The starting design is a 93-residue minibinder that lays its second and third helices against UPF0102 protein TWT_455 from Tropheryma whipplei. All structures and binding outcomes described here come from computer prediction rather than measurement.

Target sequence: MTHDVSKYALGRIAEDKACDYLSVNGYIVLDRNWYCRFGELDIIARKNGVIVAVEVKGGKRNADYPICNITVKKLSKLTFLLKAWLHENKLNEFCIDLRIDAISVTFIPELQIRHFVGIL

Starting design: RRRRRRRDDDDDDSPRREELRRLFEAMKEKFMRLEERLDPPLPAKERRRMRRFFRQFNNLADDDDEETLAFLIFFMKIFFEDLGSFLKRVLSQ

Binder F53, Q56, L60, F71, L72 and F75 gather around target F80, while binder R49, M50, F79, D82, L83 and F86 surround target F94. Binder A70, F71 and F74 rest against target F38. Salt bridges join binder K45 and R49 to target D97, and binder E67 to target R37. Each mutant is made from and compared with the parent, meaning the best design so far.

## Q56H

Binder Q56, in helix 2, lies against target T79 and F80. What happens with a histidine there? Predicted affinity is about the same, so the parent stays. H56 keeps those contacts and hydrogen bonds to target S76, but binder M50 leaves target F94, which may offset the gain.

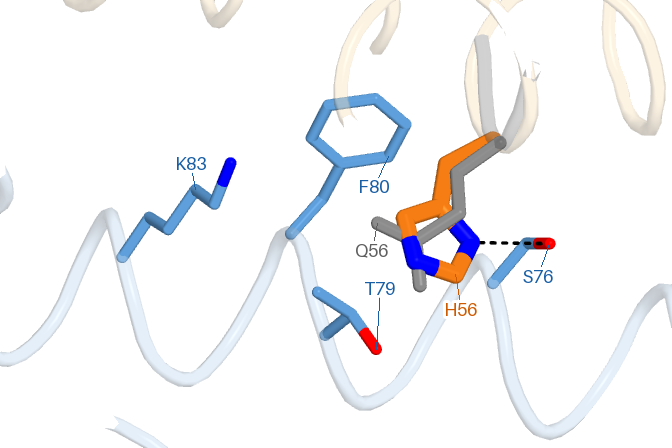
Q56H beside target S76, T79, F80 and K83, with the old side chain gray, the new one orange and target residues blue. Each close-up shows one of several predicted models, with close polar atoms joined by dashes; the description keeps to bonds found in a majority of the models.

## E46Q

Binder E46, in helix 2, only grazes target F94. Does removing its charge matter? The mutant outperforms the parent in silico and replaces it. Q46 hydrogen bonds to the backbone of target F94, and binder E81 and D82 gain hydrogen bonds to target H87. An amide can donate a hydrogen bond where a carboxylate cannot, and probably sits more comfortably near target E93 and D97.

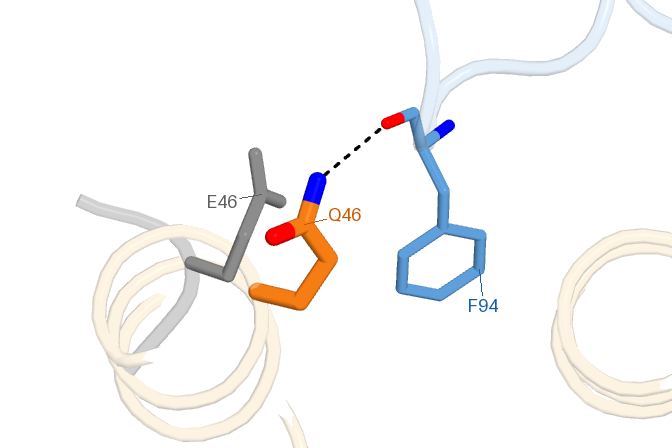
E46Q next to target F94.

## F57A

Binder F57, in helix 2, makes only faint contact with target F80. Can alanine stand in for it? Predicted binding is weaker, and the change is dropped. The mutant cannot be placed reliably on the target. So light a contact hardly explains this, but the ring may also support the binder's own packing.

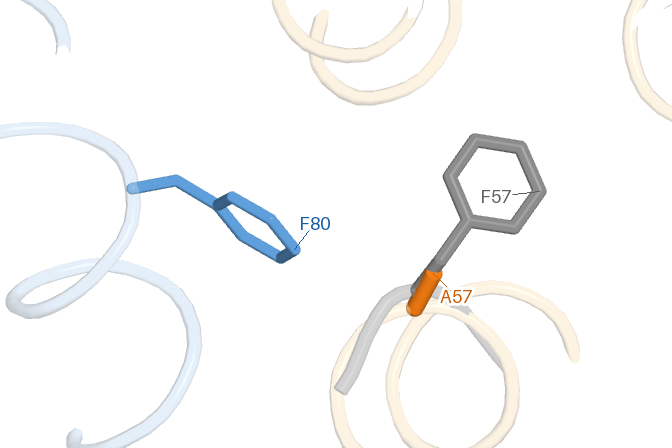
F57A near target F80.

## R49Y

Binder R49, in helix 2, hydrogen bonds to the backbone of target E93, F94 and I96, leans on F94 and pairs with D97. How does tyrosine compare? Predicted affinity decreases, so arginine stays. Y49 hydrogen bonds to target K83 and E93 and still touches F94, but the backbone bonds and salt bridge are gone. A rigid ring may fit poorly along this stretch.

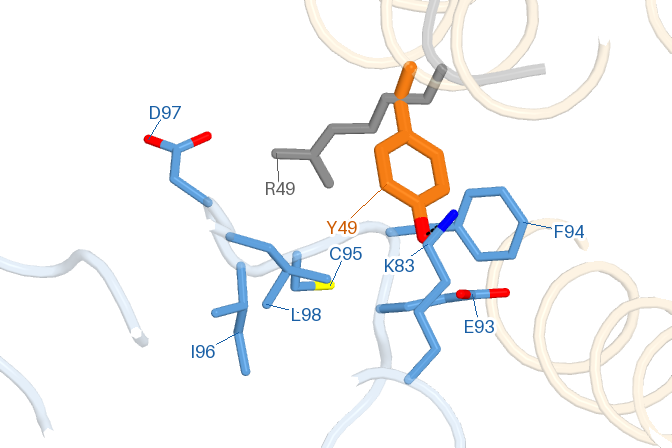
R49Y with target K83 and residues E93 through L98.

## F75M

Binder F75, in helix 3, rests on target F80. What does a flexible methionine do in its place? Predicted affinity increases greatly, and this mutant becomes the parent. M75 touches both F80 and K83 of the target, and binder F57 now settles against F80. The slimmer chain probably lets neighboring groups fit more closely around that ring.

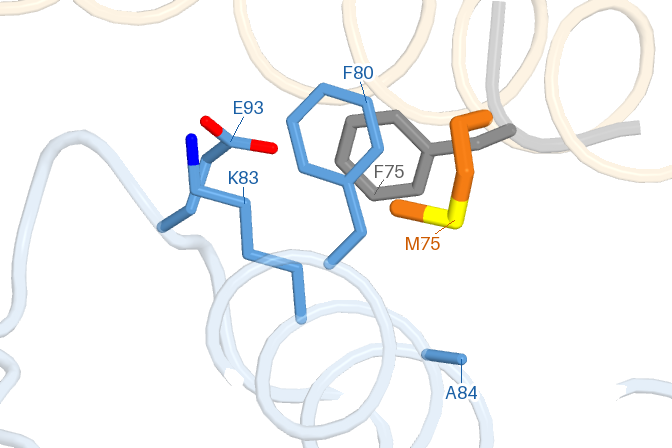
F75M among target F80, K83, A84 and E93.

## L72A

Binder L72, in helix 3, also contacts target F80. Is a methyl group enough here? The mutant underperforms badly in silico and is set aside. A72 has no lasting contact with the target, and binder N59 and L60 lose hold of target S76. The shorter side chain likely leaves a gap in the hydrophobic cluster.

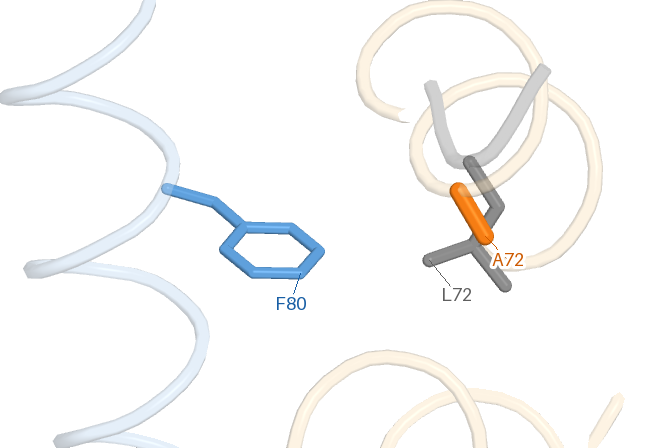
L72A beside target F80.

## E67W

Binder E67, in helix 3, forms a salt bridge with target R37. What comes of trading it for tryptophan? Predicted binding is essentially unchanged, and the parent is kept. W67 lies against target F38 and K77, while binder D62 pairs with target K73. These additions may make up for the missing bridge.

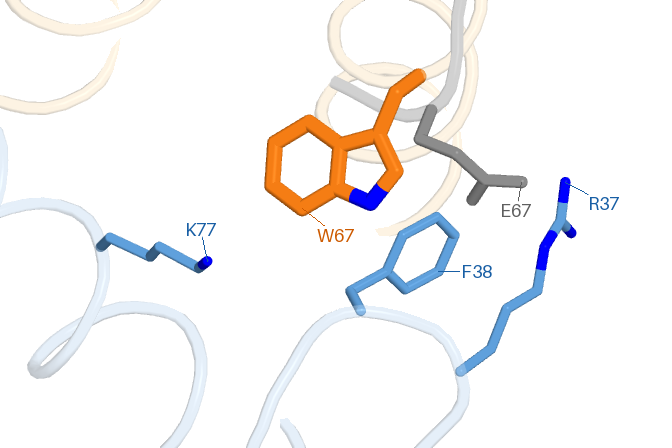
E67W with target R37, F38 and K77.

## N59Q/F74Y/F79Y

Binder N59, in helix 2, hydrogen bonds to target S76, while F74 and F79 in helix 3 touch target F38 and F94, respectively. How do slightly larger side chains fare? The mutant performs on a par with the parent in silico and is not adopted. All three keep their partners, and Y79 also reaches target E93, consistent with conservative changes.

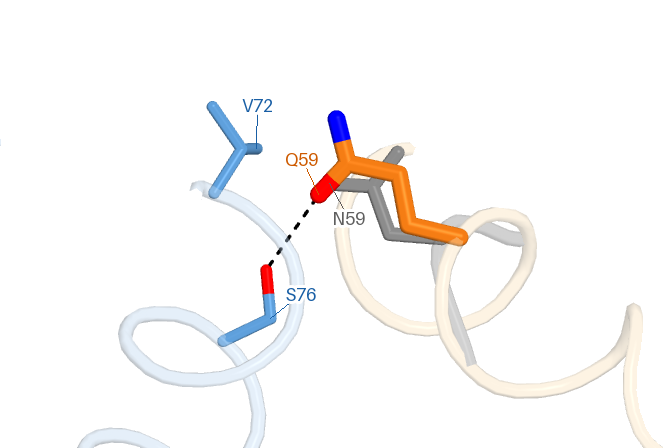
N59Q near target V72 and S76.

## L72Q

Binder L72 sits against target F80. Could glutamine, similar in size but polar, take over? Predicted binding is much weaker, and leucine remains. Q72 makes no stable contact with the target, and binder Q56 slips off target T79. Size alone seems insufficient, presumably because an amide is costly to bury among hydrophobic groups.

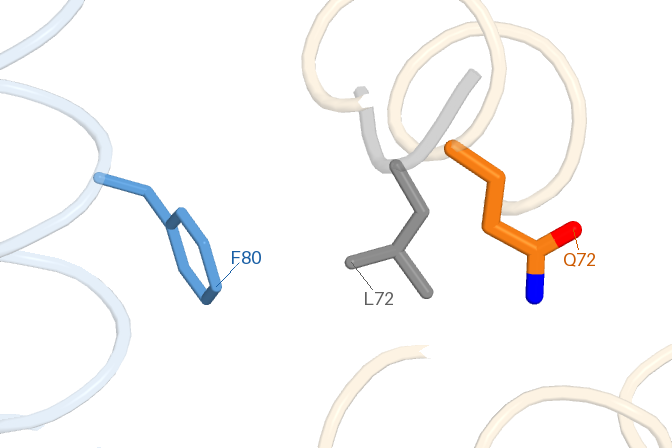
L72Q beside target F80.

## L60W

Binder L60, in helix 2, nestles among target K73, S76, K77 and F80. What does extra bulk do here? The change is expected to reduce affinity and is not kept. W60 touches both lysines and hydrogen bonds to S76, but loses F80, while binder Q56 loses its packing against target S76 and T79. The large ring probably crowds this part of the target helix.

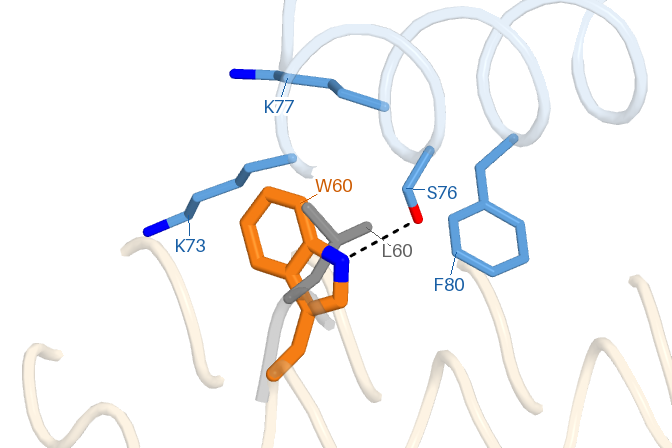
L60W among target K73, S76, K77 and F80.

## L83K

Binder L83, in helix 3, lies against target F94. How does a lysine behave there? Predicted affinity decreases sharply, so the parent stands. No dependable binding arrangement emerges. Despite the target's acidic residues near F94, this position probably needs a hydrophobic side chain to cover the ring.

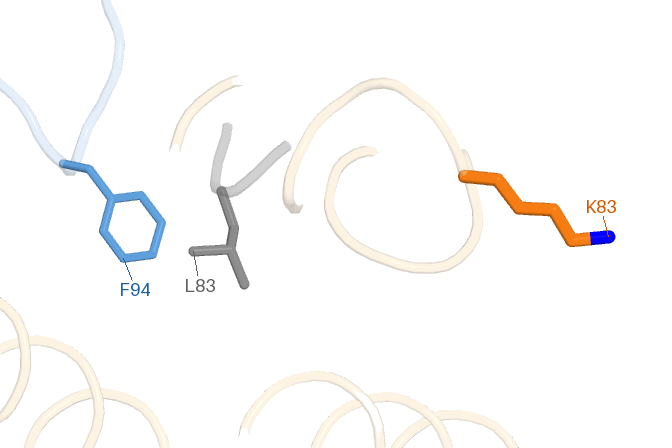
L83K near target F94, with the mutant laid onto the parent's pose.

## Q46R/F57R/E67Q

Binder Q46 hydrogen bonds to the backbone of target F94, binder F57 touches target F80, and binder E67 pairs with target R37. What follows from making these positions more positive? The mutant falls far below the parent in silico and is discarded, with its position on the target uncertain. No single change can be blamed, although F57R is a suspect given the earlier result with alanine.

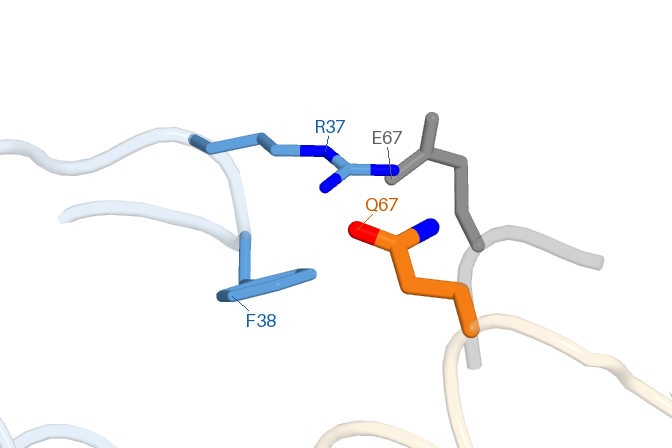
E67Q near target R37 and F38, with the mutant laid onto the parent's pose.

## R49V/D63N/D82S

Binder R49 engages target F94, I96 and D97, and binder D63, in a loop, pairs with target K73. Binder D82, in helix 3, contacts target N92 through F94, close to the like charge of E93. What if all three become neutral? Predicted affinity holds about level, and the parent continues.

V49 rests on target E93 and F94, N63 only brushes K73, and S82 keeps the backbone bond to N92. Relief of the repulsion with E93 may balance the lost salt bridges, or those bridges may contribute little.

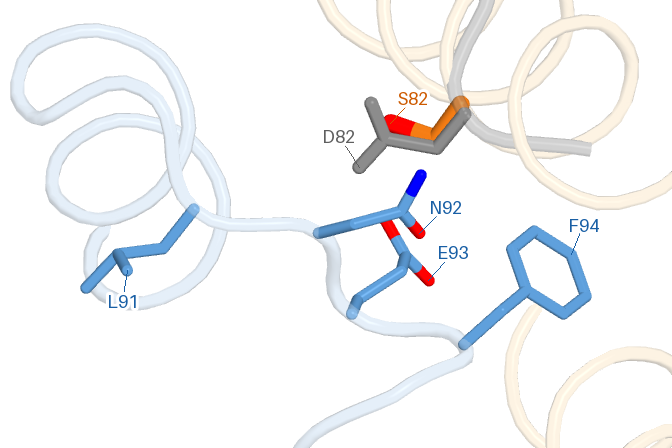
D82S beside target L91, N92, E93 and F94.

## M75P

Binder M75 touches target F80 and K83. How does proline fare at this spot? Predicted binding is far weaker, and methionine is retained. The mutant has no trustworthy placement on the target. Proline lacks both methionine's reach and a backbone NH, so it likely distorts helix 3 while giving up the packing.

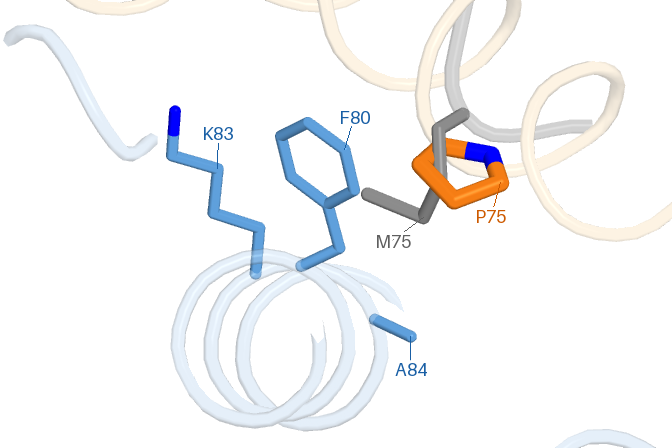
M75P with target F80, K83 and A84.

## F71L

Binder F71, in helix 3, meets target F38, K77, F80 and L81. Does it need to be aromatic? Predicted affinity is much the same, and the parent is unchanged. L71 reaches the same target residues, suggesting that hydrophobic bulk is sufficient. Binder F74 and M75 gain contact with target A84, while binder D63 and E67 lose their salt bridges.

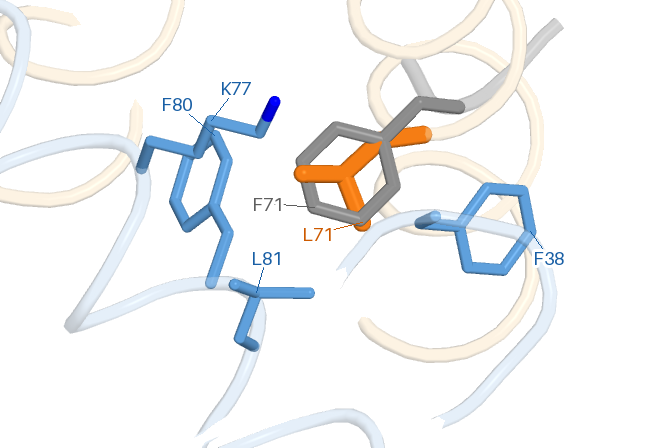
F71L among target F38, K77, F80 and L81.

## F74Y/G84A/V90L

In binder helix 3, F74 rests on target F38, while G84 and V90 have no persistent contact with the target. What do these changes do together? They are expected to enhance affinity, and the mutant becomes the parent. Y74 still touches F38, and A84 and L90 stay clear of the target, so the contacts do not explain the gain. Alanine and leucine may steady the helix, but no change is isolated.

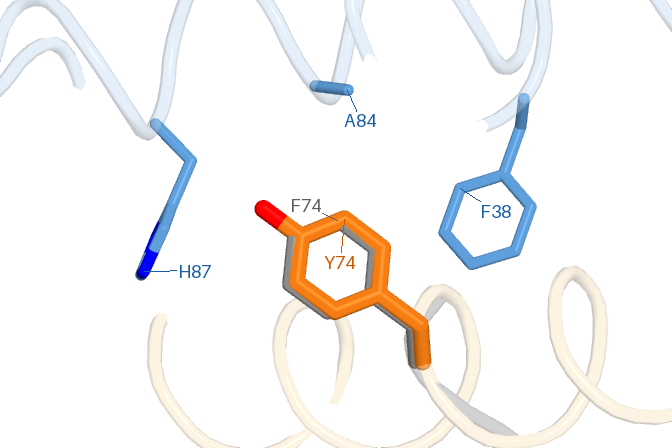
F74Y near target F38, A84 and H87.

## L72I

Binder L72 still contacts target F80. Is its isomer isoleucine interchangeable with it? Predicted affinity decreases steeply, so leucine stays. I72 fails to hold contact with the target, and binder F57 and M50 lose target F80 and F94, respectively. Taken with alanine and glutamine, this suggests the site needs leucine's shape as well as its hydrophobicity.

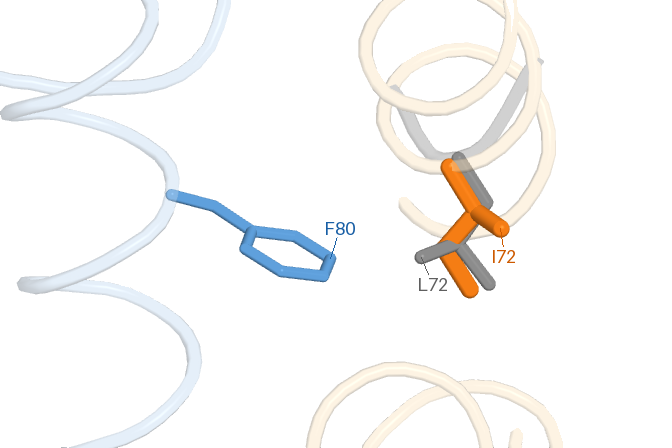
L72I beside target F80.

## M50I/Q56H/F79V

Binder M50, in helix 2, and F79 both touch target F94, while binder Q56 lies along target S76, T79 and F80. What is the effect of two beta-branched residues and a histidine? The mutant underperforms by a wide margin in silico and is not carried forward. I50 and V79 still reach F94, and H56 adds a hydrogen bond to S76, but binder Q46 loses its packing on F94 and binder R49 its bond to target I96. The fit around F94 may have loosened.

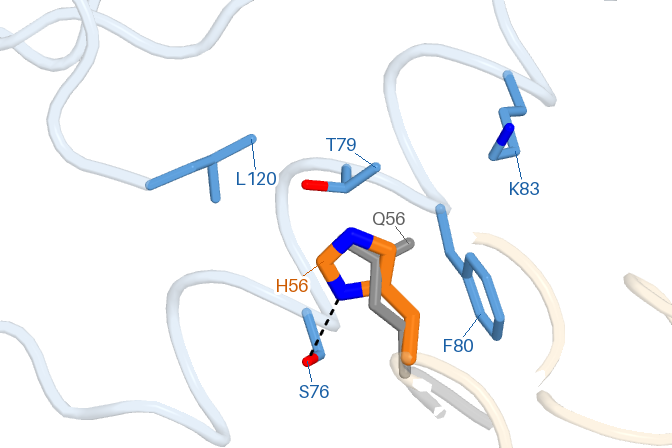
Q56H with target S76, T79, F80, K83 and L120.

## Q56H/D62E/F79V

Binder Q56 and F79 have the contacts just described, and binder D62, in a loop, has no regular partner on the target. How does this combination compare? Predicted binding is weaker, and the parent is kept. H56 again bonds to target S76, V79 touches target F94, and E62 remains unengaged, while binder D82 loses contact with target E93. Q56H alone was neutral on the starting design, so the shared F79V is the likeliest cause, though it is never tested alone.

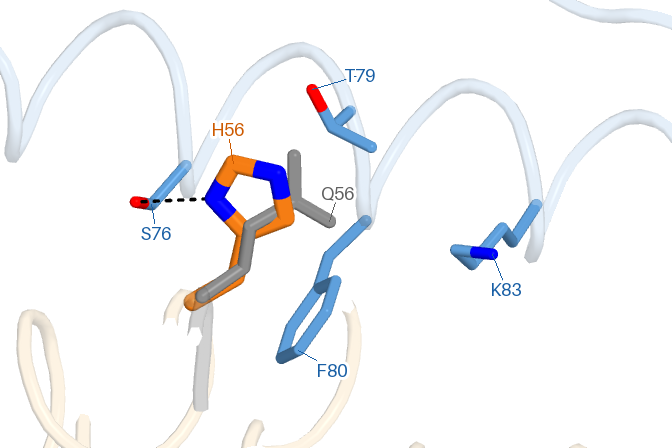
Q56H with target S76, T79, F80 and K83.

## What this target wants from a binder

The best design carries E46Q/F74Y/F75M/G84A/V90L. It far outperforms the starting design in silico, and its interface is predicted with confidence.

Final design: RRRRRRRDDDDDDSPRREELRRLFEAMKEKFMRLEERLDPPLPAKQRRRMRRFFRQFNNLADDDDEETLAFLIYMMKIFFEDLASFLKRLLSQ

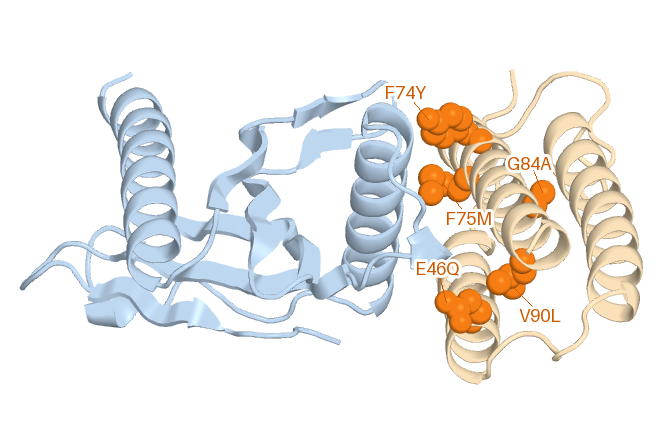
The whole final complex, with the target pale blue, the binder pale orange and side chains that differ from the start as orange spheres.

The predictions favor closely fitted hydrophobic packing around target F80 and F94. At F80, that means leucine at binder positions 60 and 72, phenylalanine at 57, flexible methionine at 75, and phenylalanine or leucine at 71. At F94, they favor leucine at binder position 83 and probably an aromatic ring at 79, with a neutral amide at 46 to bond to the target backbone. The salt bridges from binder positions 49, 63 and 67 appear more negotiable.

The predictions argue against shrinking binder F57, replacing L72 even with a close relative, and placing tryptophan at 60, tyrosine at 49, proline at 75 or lysine at 83. Added hydrogen bonds do not appear to make up for disturbed packing around the target's two central rings.